# A nanobody on an EVE domain, side chain by side chain

## The target surface

The surface we are looking at is a patch of strands and loops on an EVE domain-containing protein from Catenuloplanes. One side is rich in charged residues, while the other offers valine, proline, aromatic rings and exposed backbone. Our binder, a nanobody, covers both.

Target sequence: MAHWLVQANVAAWRERADREVREWCVKRYRDRVTPGDDVVLWLTGGVGVVAVGRVTGVPYRWGDGSWHAPVEFSRRFFDAPVSRAELKGDPDFAGSAILRMPGAANPFPVTDREWQAIRKHDAART

Starting nanobody: QVQLVESGGGLVQAGGSLRLSCAASGFTVSEALNYWYRQAPGKEREWVAAIVGEDGDTRYADSVKGRFTISRDNAKNTVYLQMNSLKPEDTAVYYCNVLIRISPGYLRQYWGQGTQVTVSA

The two are predicted to dock like this:
């Protein structure tokens, strides 16, 4: 099971109607992204991780040649993020793709160590 | 209104075959992302197979590759899962799942009620 990070601006998550599923560009990793893989939502602007979810469908090609996969975020904490500052200060996350190359296209691979760092900071807030 | 009705489940001996059907109404299966999922007792629901997009690209979970085949019949608006060489570990409730594109970046999700598949040793 792989772990991924997708980044977005805040406005994309203001409202979600019943049964809506957001899809994400996955072109670079279209051959690896698999249903059941873990995903975190990263908001730009110094916010950090605001949701945890899963890939819920296979990558598919859109008519313009772009590749997308659906992701559902079942655990959301927009009002209490695992902040970028917390994660940057964690040696298990400080070398992550999102911190080193924030201008890269979605999705960002997340190692098992980095994933556990996110989970650790998430758990410490309850 | 969208409806998904699964059928074709049942009891079968190991090594046997079953064909599941997902009859769809309220949308066109060839324009949607169509999936089969399954859930065994005490386990999380897991993806099994997909037929997606206009091109009808198919994908399979590693545990079923070479044994299961997903297909669709556009005239009947129905998606199928042909399950061959069945094993006791394939015992689960099988769910039809569809994602329909409603706007750029957004899909709407629907689930069937599920059909039981039981594979005896």
């Amino acid at each position: 099971m792989a772990h991924w990070l997708v980044q977005a601006n805040v406005a994309a998550w203001r409202e979600r109607a019943d049964r809506e599923v957001r899809e994400w560009c996955v072109k670079r990793y279209r051959d690896r992204v698999t249903p059941g893989d873990d995903v975190v939502l990263w908001l730009t602007g110094g916010v950090g991780v605001v949701a945890v979810g899963r890939v819920t469908g296979v990558p598919y090609r859109w008519g313009d040649g772009s590749w997308h996969a659906p992701v559902e975020f079942s655990r959301r904490f927009f009002d209490a993020p695992v902040s970028r500052a917390e994660l940057k200060g964690d040696p298990d996350f400080a070398g992550s793709a999102i911190l080193r190359m924030p201008g890269a296209a979605n999705p960002f691979p997340v190692t098992d160590r980095e994933w556990q760092a996110i989970r650790k900071h998430d758990a410490a807030r309850t | 209104q969208v409806q998904l009705v699964e059928s074709g489940g049942g009891l079968v001996q190991a090594g046997g075959s079953l064909r599941l059907s997902c009859a769809a109404s309220g949308f066109t299966v060839s324009e949607a992302l169509n999936y089969w999922y399954r859930q065994a007792p005490g386990k999380e629901r897991e993806w099994v197979a997909a037929i997606v997009g206009e091109d009808g690209d198919t994908r399979y979970a590693d545990s079923v590759k070479g044994r299961f085949t997903i297909s669709r019949d556009n005239a009947k608006n129905t998606v199928y899962l042909q399950m061959n060489s069945l094993k006791p570990e394939d015992t689960a409730v099988y769910y039809c799942n569809v994602l329909i594109r409603i706007s750029p970046g957004y899909l709407r999700q629907y689930w069937g009620q599920g059909t039981q598949v039981t594979v005896s040793a």

Numbering is sequential along each chain, with no antibody scheme. The nanobody's CDR3 loop runs beside target residues R19 to E23, while CDR1, CDR2 and the framework cover T56 to W62. All structures and outcomes here come from computation, not from experiment. Each variant changes the best design so far and is compared with it.

## Target Y60 and the R19 to E23 stretch

We begin with L33N and R108L. Binder L33, in CDR1, rests on target Y60, and R108, in CDR3, lies against target R19. The variant scores above the starting design, so we keep both changes. N33 still meets Y60, while L108 only brushes target E20, and binder Q109 loses its hydrogen bonds. Removing a positive charge beside R19 may help, but this pair alone cannot tell us which change matters.

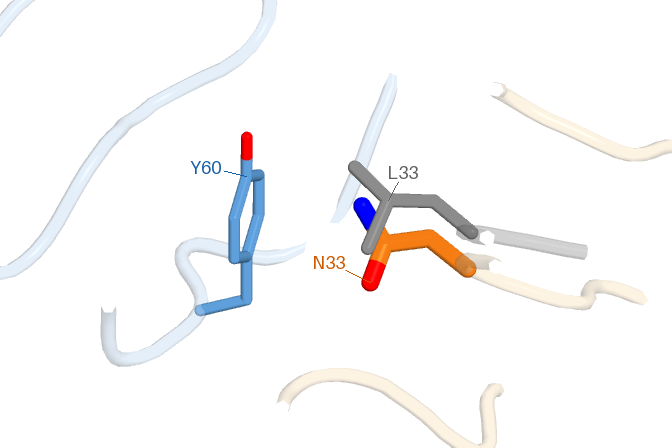
L33N beside target Y60, with the old side chain in gray, the new one in orange and target residues in blue. Only one of the repeated predictions is pictured each time, with dashes for its possible hydrogen bonds; the text goes by what most predictions agree on, which may be fewer bonds.

Next comes L107F. This CDR3 leucine pairs its backbone with target V21 and fits among V21, E23 and P70. The variant scores far below the best design so far. No reliable binding arrangement is predicted, possibly because the rigid ring is too large for that space.

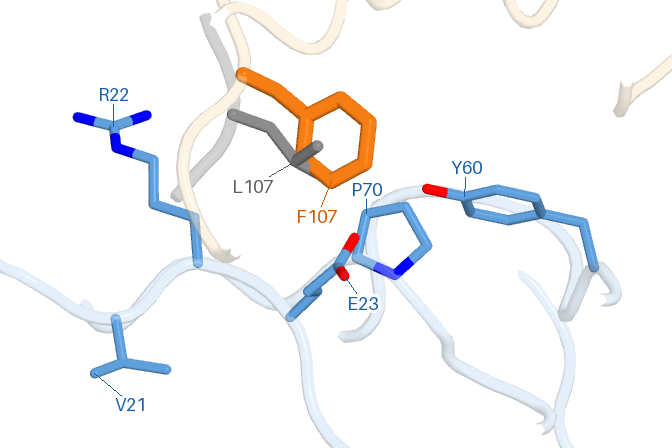
L107F with target V21, R22, E23, Y60 and P70.

Now take L99P and R101Y, both in CDR3. L99 touches target V21 and P70, while R101 lies against W62 and forms a salt bridge with E23. Together they score far below, and the model cannot place the nanobody with confidence. Proline removes a backbone hydrogen bond donor and tyrosine removes a charge, so either could be responsible.

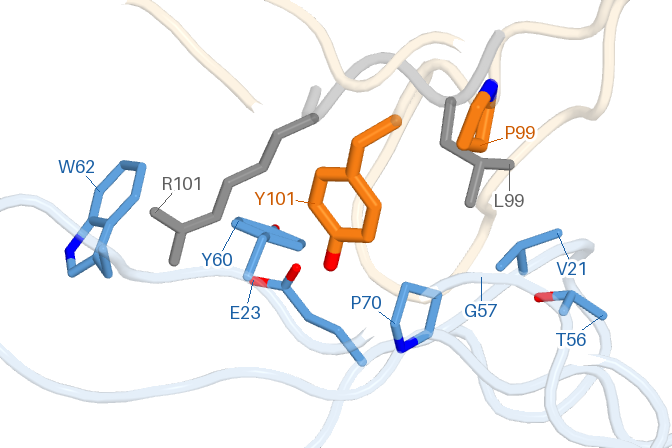
L99P and R101Y, laid onto the earlier design's pose, with target V21, E23, T56, G57, Y60, W62 and P70.

P104E changes a CDR3 proline that has no lasting contact with the target. This one scores above the best design so far and is carried forward. The glutamate makes no lasting contact either, but binder L108 now reaches target R19, and Q109 hydrogen-bonds to R19 through its backbone. Perhaps the loop settles differently without proline, or a negative charge suits the nearby arginines.

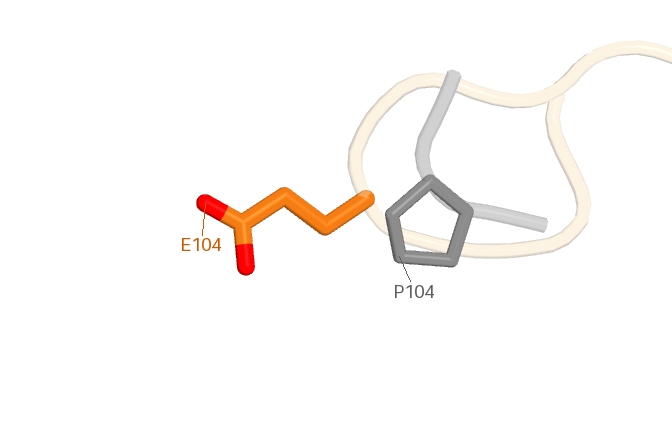
P104E, with no target residue close enough to be drawn.

L108R restores arginine where the binder's leucine lies along target R19 and E20. The result scores below. Arginine gains a salt bridge to E20, but Q109 loses its backbone bonds to R19. An uncharged side chain seems to sit better here, and a new salt bridge does not guarantee a better design.

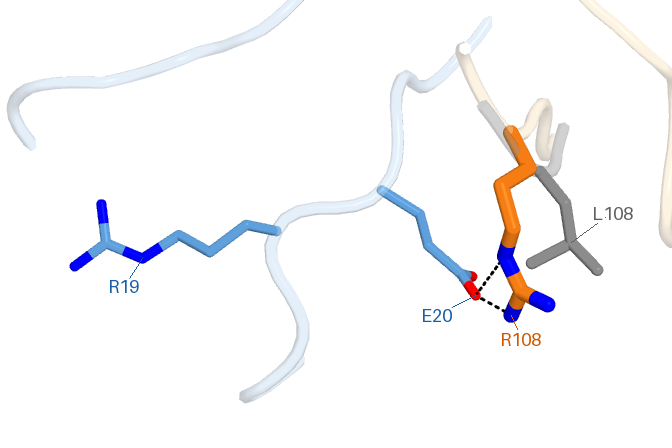
L108R with target R19 and E20.

## Around target T56 and E72

Here we have E31D and Q109R. Binder E31, in CDR1, grazes target W62. Q109 hydrogen-bonds to target R19 and E72 and touches V21. The pair scores above the best design so far, and both changes stay. D31 remains peripheral, whereas R109 trades the R19 and V21 contacts for a salt bridge with E72 and hydrogen bonds to the side chain and backbone of T56. That makes arginine the likelier contributor, though it is not tested alone.

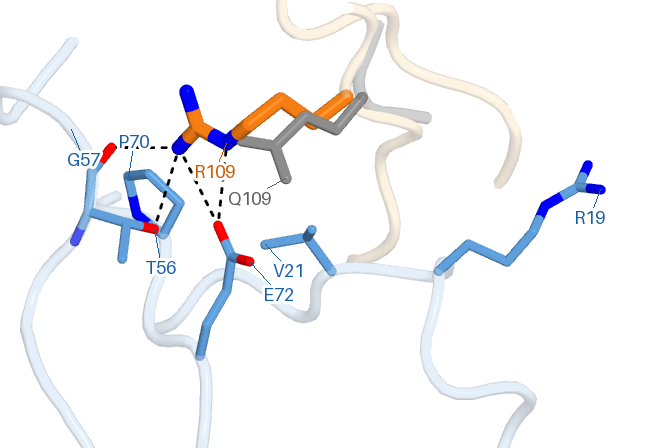
Q109R with target R19, V21, T56, G57, P70 and E72.

G53I comes with R109L. Binder G53, in CDR2, sits lightly against target Y60, R61 and W62, and R109 holds T56 and E72. This variant scores far below, with no dependable complex predicted. Leucine cannot replace arginine's polar bonds, and isoleucine may crowd the glycine's spot.

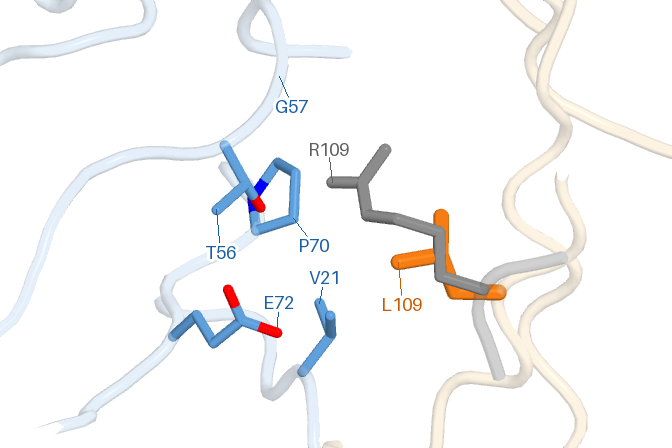
R109L with target V21, T56, G57, P70 and E72.

## Target V58 to G63 and the arginines across the patch

N33L puts leucine back where the binder's asparagine rests on target Y60. On its own, it scores below the best design so far. Leucine still touches Y60, but binder Y35 loses its hydrogen bond to V58, and binder E54 loses contact with R61 and W62. Asparagine may therefore help by positioning its neighbors.

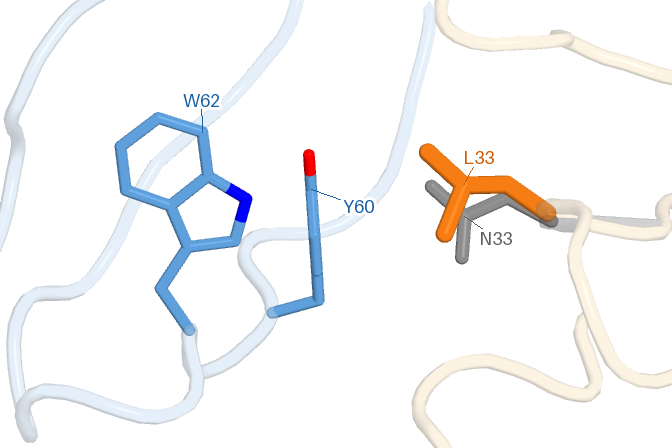
N33L with target Y60 and W62.

Back in CDR3, consider Y106L and L108Q. The tyrosine lies against target R16 and R22, and the leucine against R19 and E20. The combination scores below. L106 keeps both arginine contacts, Q108 hardly reaches R19, and binder E54 lets go of R61 to G63. An aromatic ring may suit arginines better than leucine does, but the two changes are entangled.

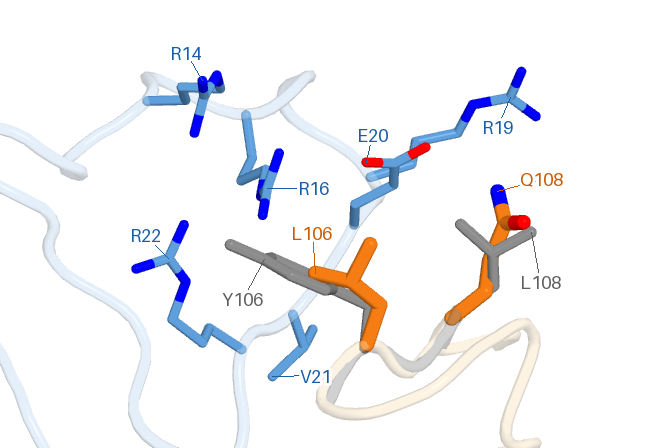
Y106L and L108Q with target R14, R16, R19, E20, V21 and R22.

D31T and Y35L both fall in CDR1. D31 skims target W62, while Y35 covers G57 and V58 and hydrogen-bonds to the V58 backbone. We get a variant that scores far below. T31 drifts out of contact, L35 only grazes T56 to V58, and binder E54 again detaches. Leucine's shorter reach and missing hydroxyl are a plausible cause.

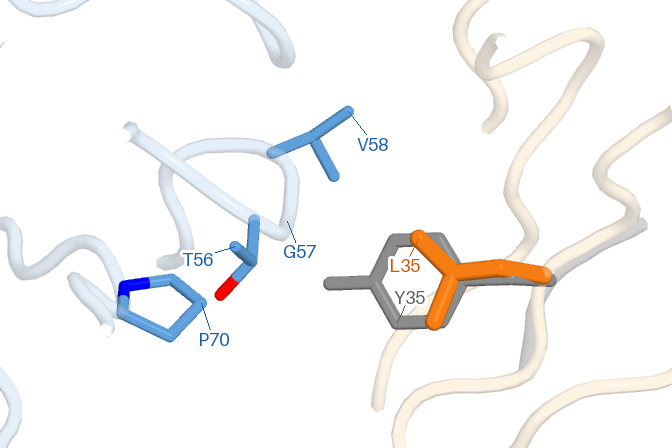
Y35L with target T56, G57, V58 and P70.

Y35I replaces the same tyrosine over target G57 and V58, alongside S103L at a CDR3 serine that just brushes target R16. This too scores far below, and its placement on the target is uncertain. Isoleucine cannot make the tyrosine's hydrogen bond, although the added bulk at 103 may also matter.

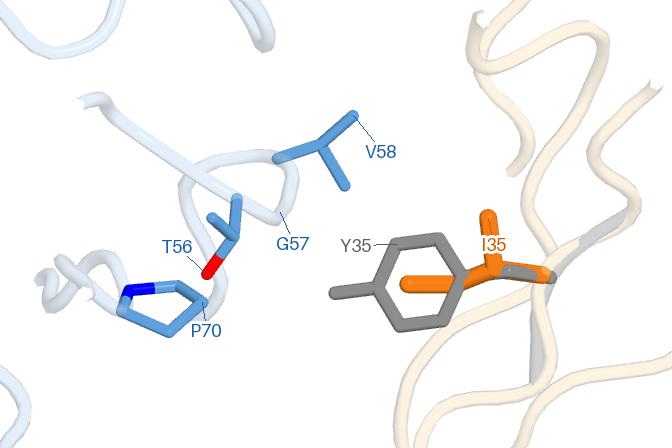
Y35I, laid onto the earlier design's pose, with target T56, G57, V58 and P70.

## Both flanks of the interface

Y106E and R109Y change the binder's contacts with target R16 and R22 and with T56 and E72, respectively. The variant scores far below the best design so far. Despite its complementary charge, E106 makes no stable contact. Y109 keeps a hydrogen bond to T56 but loses E72. Both losses probably count.

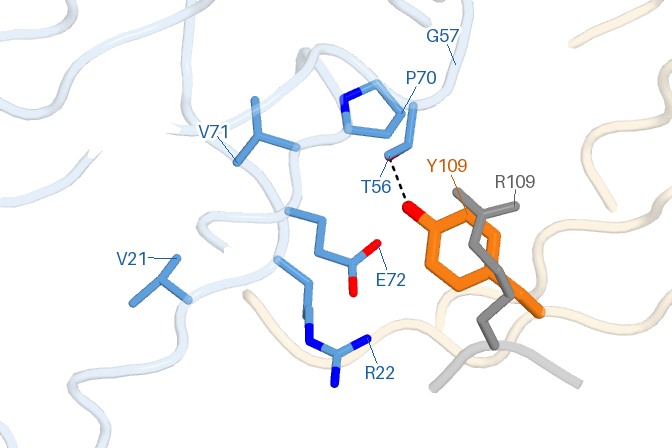
R109Y with target V21, R22, T56, G57, P70, V71 and E72.

Y35M and Y106Q replace two binder tyrosines, one over target G57 and V58, the other against R16 and R22. The pair scores far below, and the prediction settles on no trustworthy arrangement. Flexible chains may be poor substitutes for these flat rings, though we cannot divide the blame.

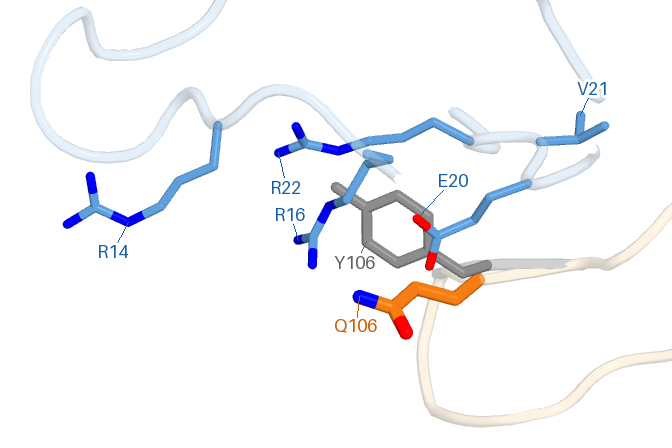
Y106Q with target R14, R16, E20, V21 and R22.

Now L108R joins R109K, changing the leucine along target R19 and E20 and the arginine at T56 and E72. This variant scores below. R108 forms a salt bridge with E20 and K109 keeps one with E72, but the T56 bonds disappear. Lysine supplies charge without arginine's broad hydrogen-bonding group, although L108R already lost ground alone.

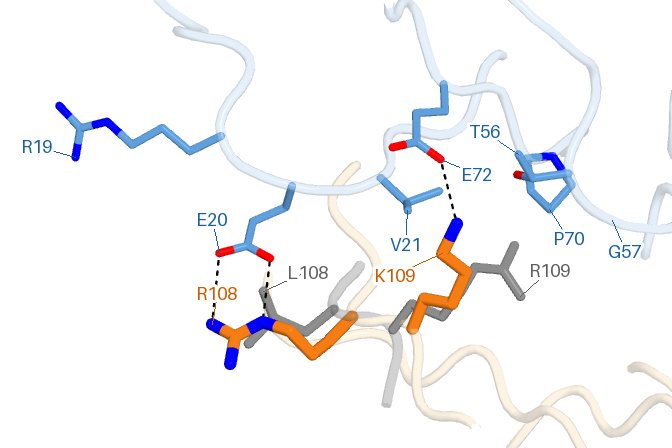
L108R and R109K with target R19, E20, V21, T56, G57, P70 and E72.

E54D shortens a CDR2 glutamate that touches target W62 and hydrogen-bonds to the backbones of R61 and G63. It scores about level with the best design so far, so E54 stays. Aspartate preserves those contacts and adds a salt bridge to R61, with no evident benefit. Either acid seems to serve.

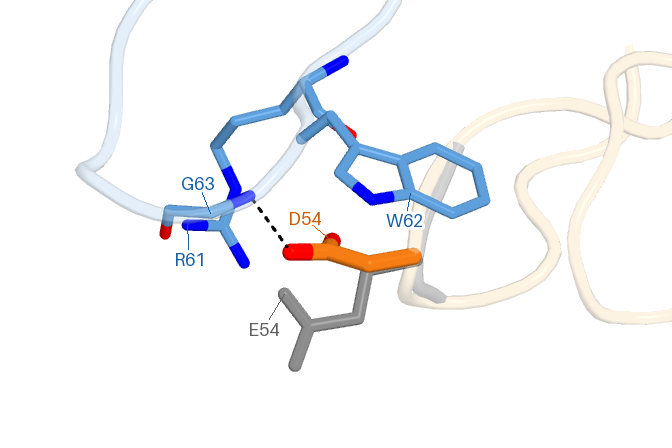
E54D with target R61, W62 and G63.

Then we have G53K and Y106N, at the binder glycine beside target Y60 to W62 and the tyrosine against R16 and R22. Here the design scores far below. K53 finds no steady partner, N106 makes only glancing contacts, and binder E54 loses its hydrogen bonds. Lysine may disturb CDR2, while asparagine is probably too small to replace the ring.

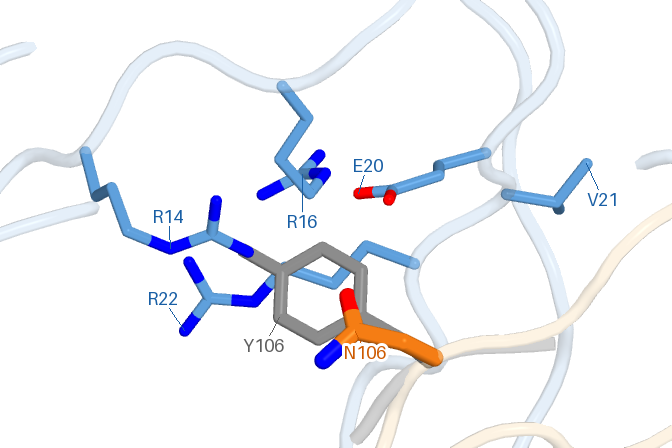
Y106N with target R14, R16, E20, V21 and R22.

N33M and L108D alter the asparagine on target Y60 and the leucine along R19 and E20. They score far below. M33 still touches Y60, but binder E54 detaches, much as it did with leucine at 33. D108 loses contact with the target, perhaps repelled by E20.

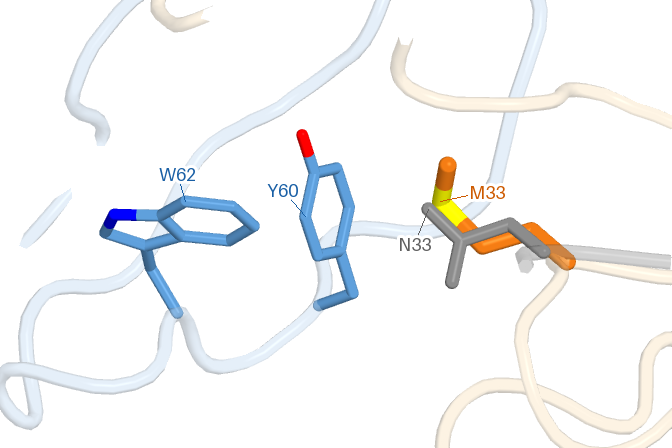
N33M with target Y60 and W62.

R109W exchanges the binder arginine at target T56 and E72 for tryptophan. The variant scores below the best design so far. The ring lies on T56 and G57 and hydrogen-bonds to E72, but arginine's salt bridge and T56 hydrogen bonds are gone, as is the bridge from binder E44 to target R54. Bulk apparently cannot make up for them.

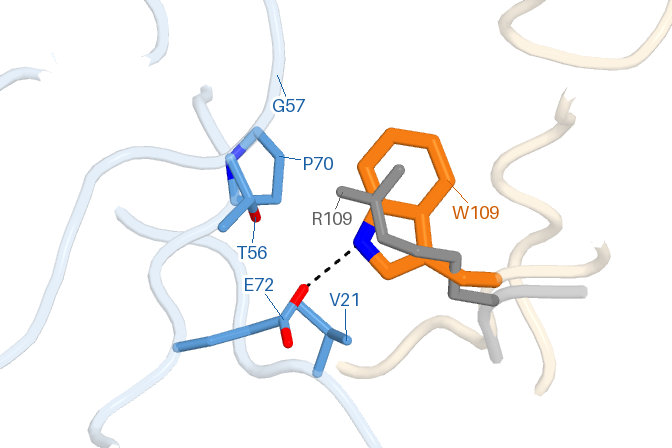
R109W with target V21, T56, G57, P70 and E72.

## The whole interface

The best design overall carries E31D, L33N, P104E, R108L and Q109R. It scores far above the start, and its interface is predicted with confidence.

Final nanobody: QVQLVESGGGLVQAGGSLRLSCAASGFTVSDANNYWYRQAPGKEREWVAAIVGEDGDTRYADSVKGRFTISRDNAKNTVYLQMNSLKPEDTAVYYCNVLIRISEGYLLRYWGQGTQVTVSA

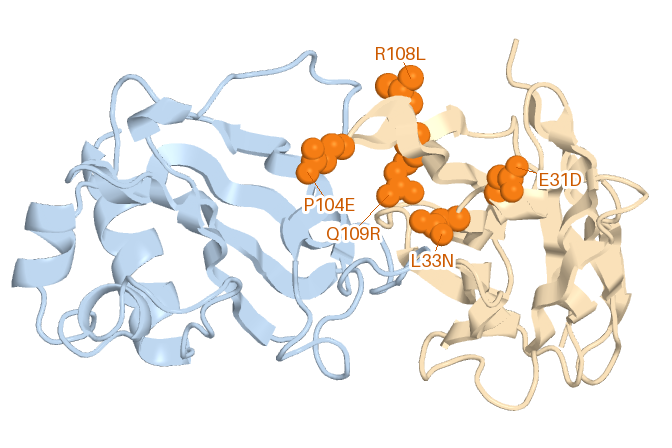
The final complex, with the target in pale blue, the binder in pale orange and side chains that differ from the start as orange spheres.

So what does this target want? The predictions favor a nonpolar cover for target V58, supplied by binder W47, A50 and V52, with Y35 and Y37 bonding to the backbone of V58 and T56. They favor asparagine over leucine at binder position 33, and either acid at 54 beside target R61 to G63.

In CDR3, they favor backbone pairing with target V21 and E23, leucines at 107 and 108, glutamate over proline at 104, and arginine at 109 to engage both T56 and E72. Keeping G53, L99, R101 and the tyrosines at 35 and 106 also looks prudent, although these were only changed in pairs. What the predictions discourage is phenylalanine at 107, a charge at 108, and anything at 109 that gives up arginine's combination of charge and hydrogen bonds.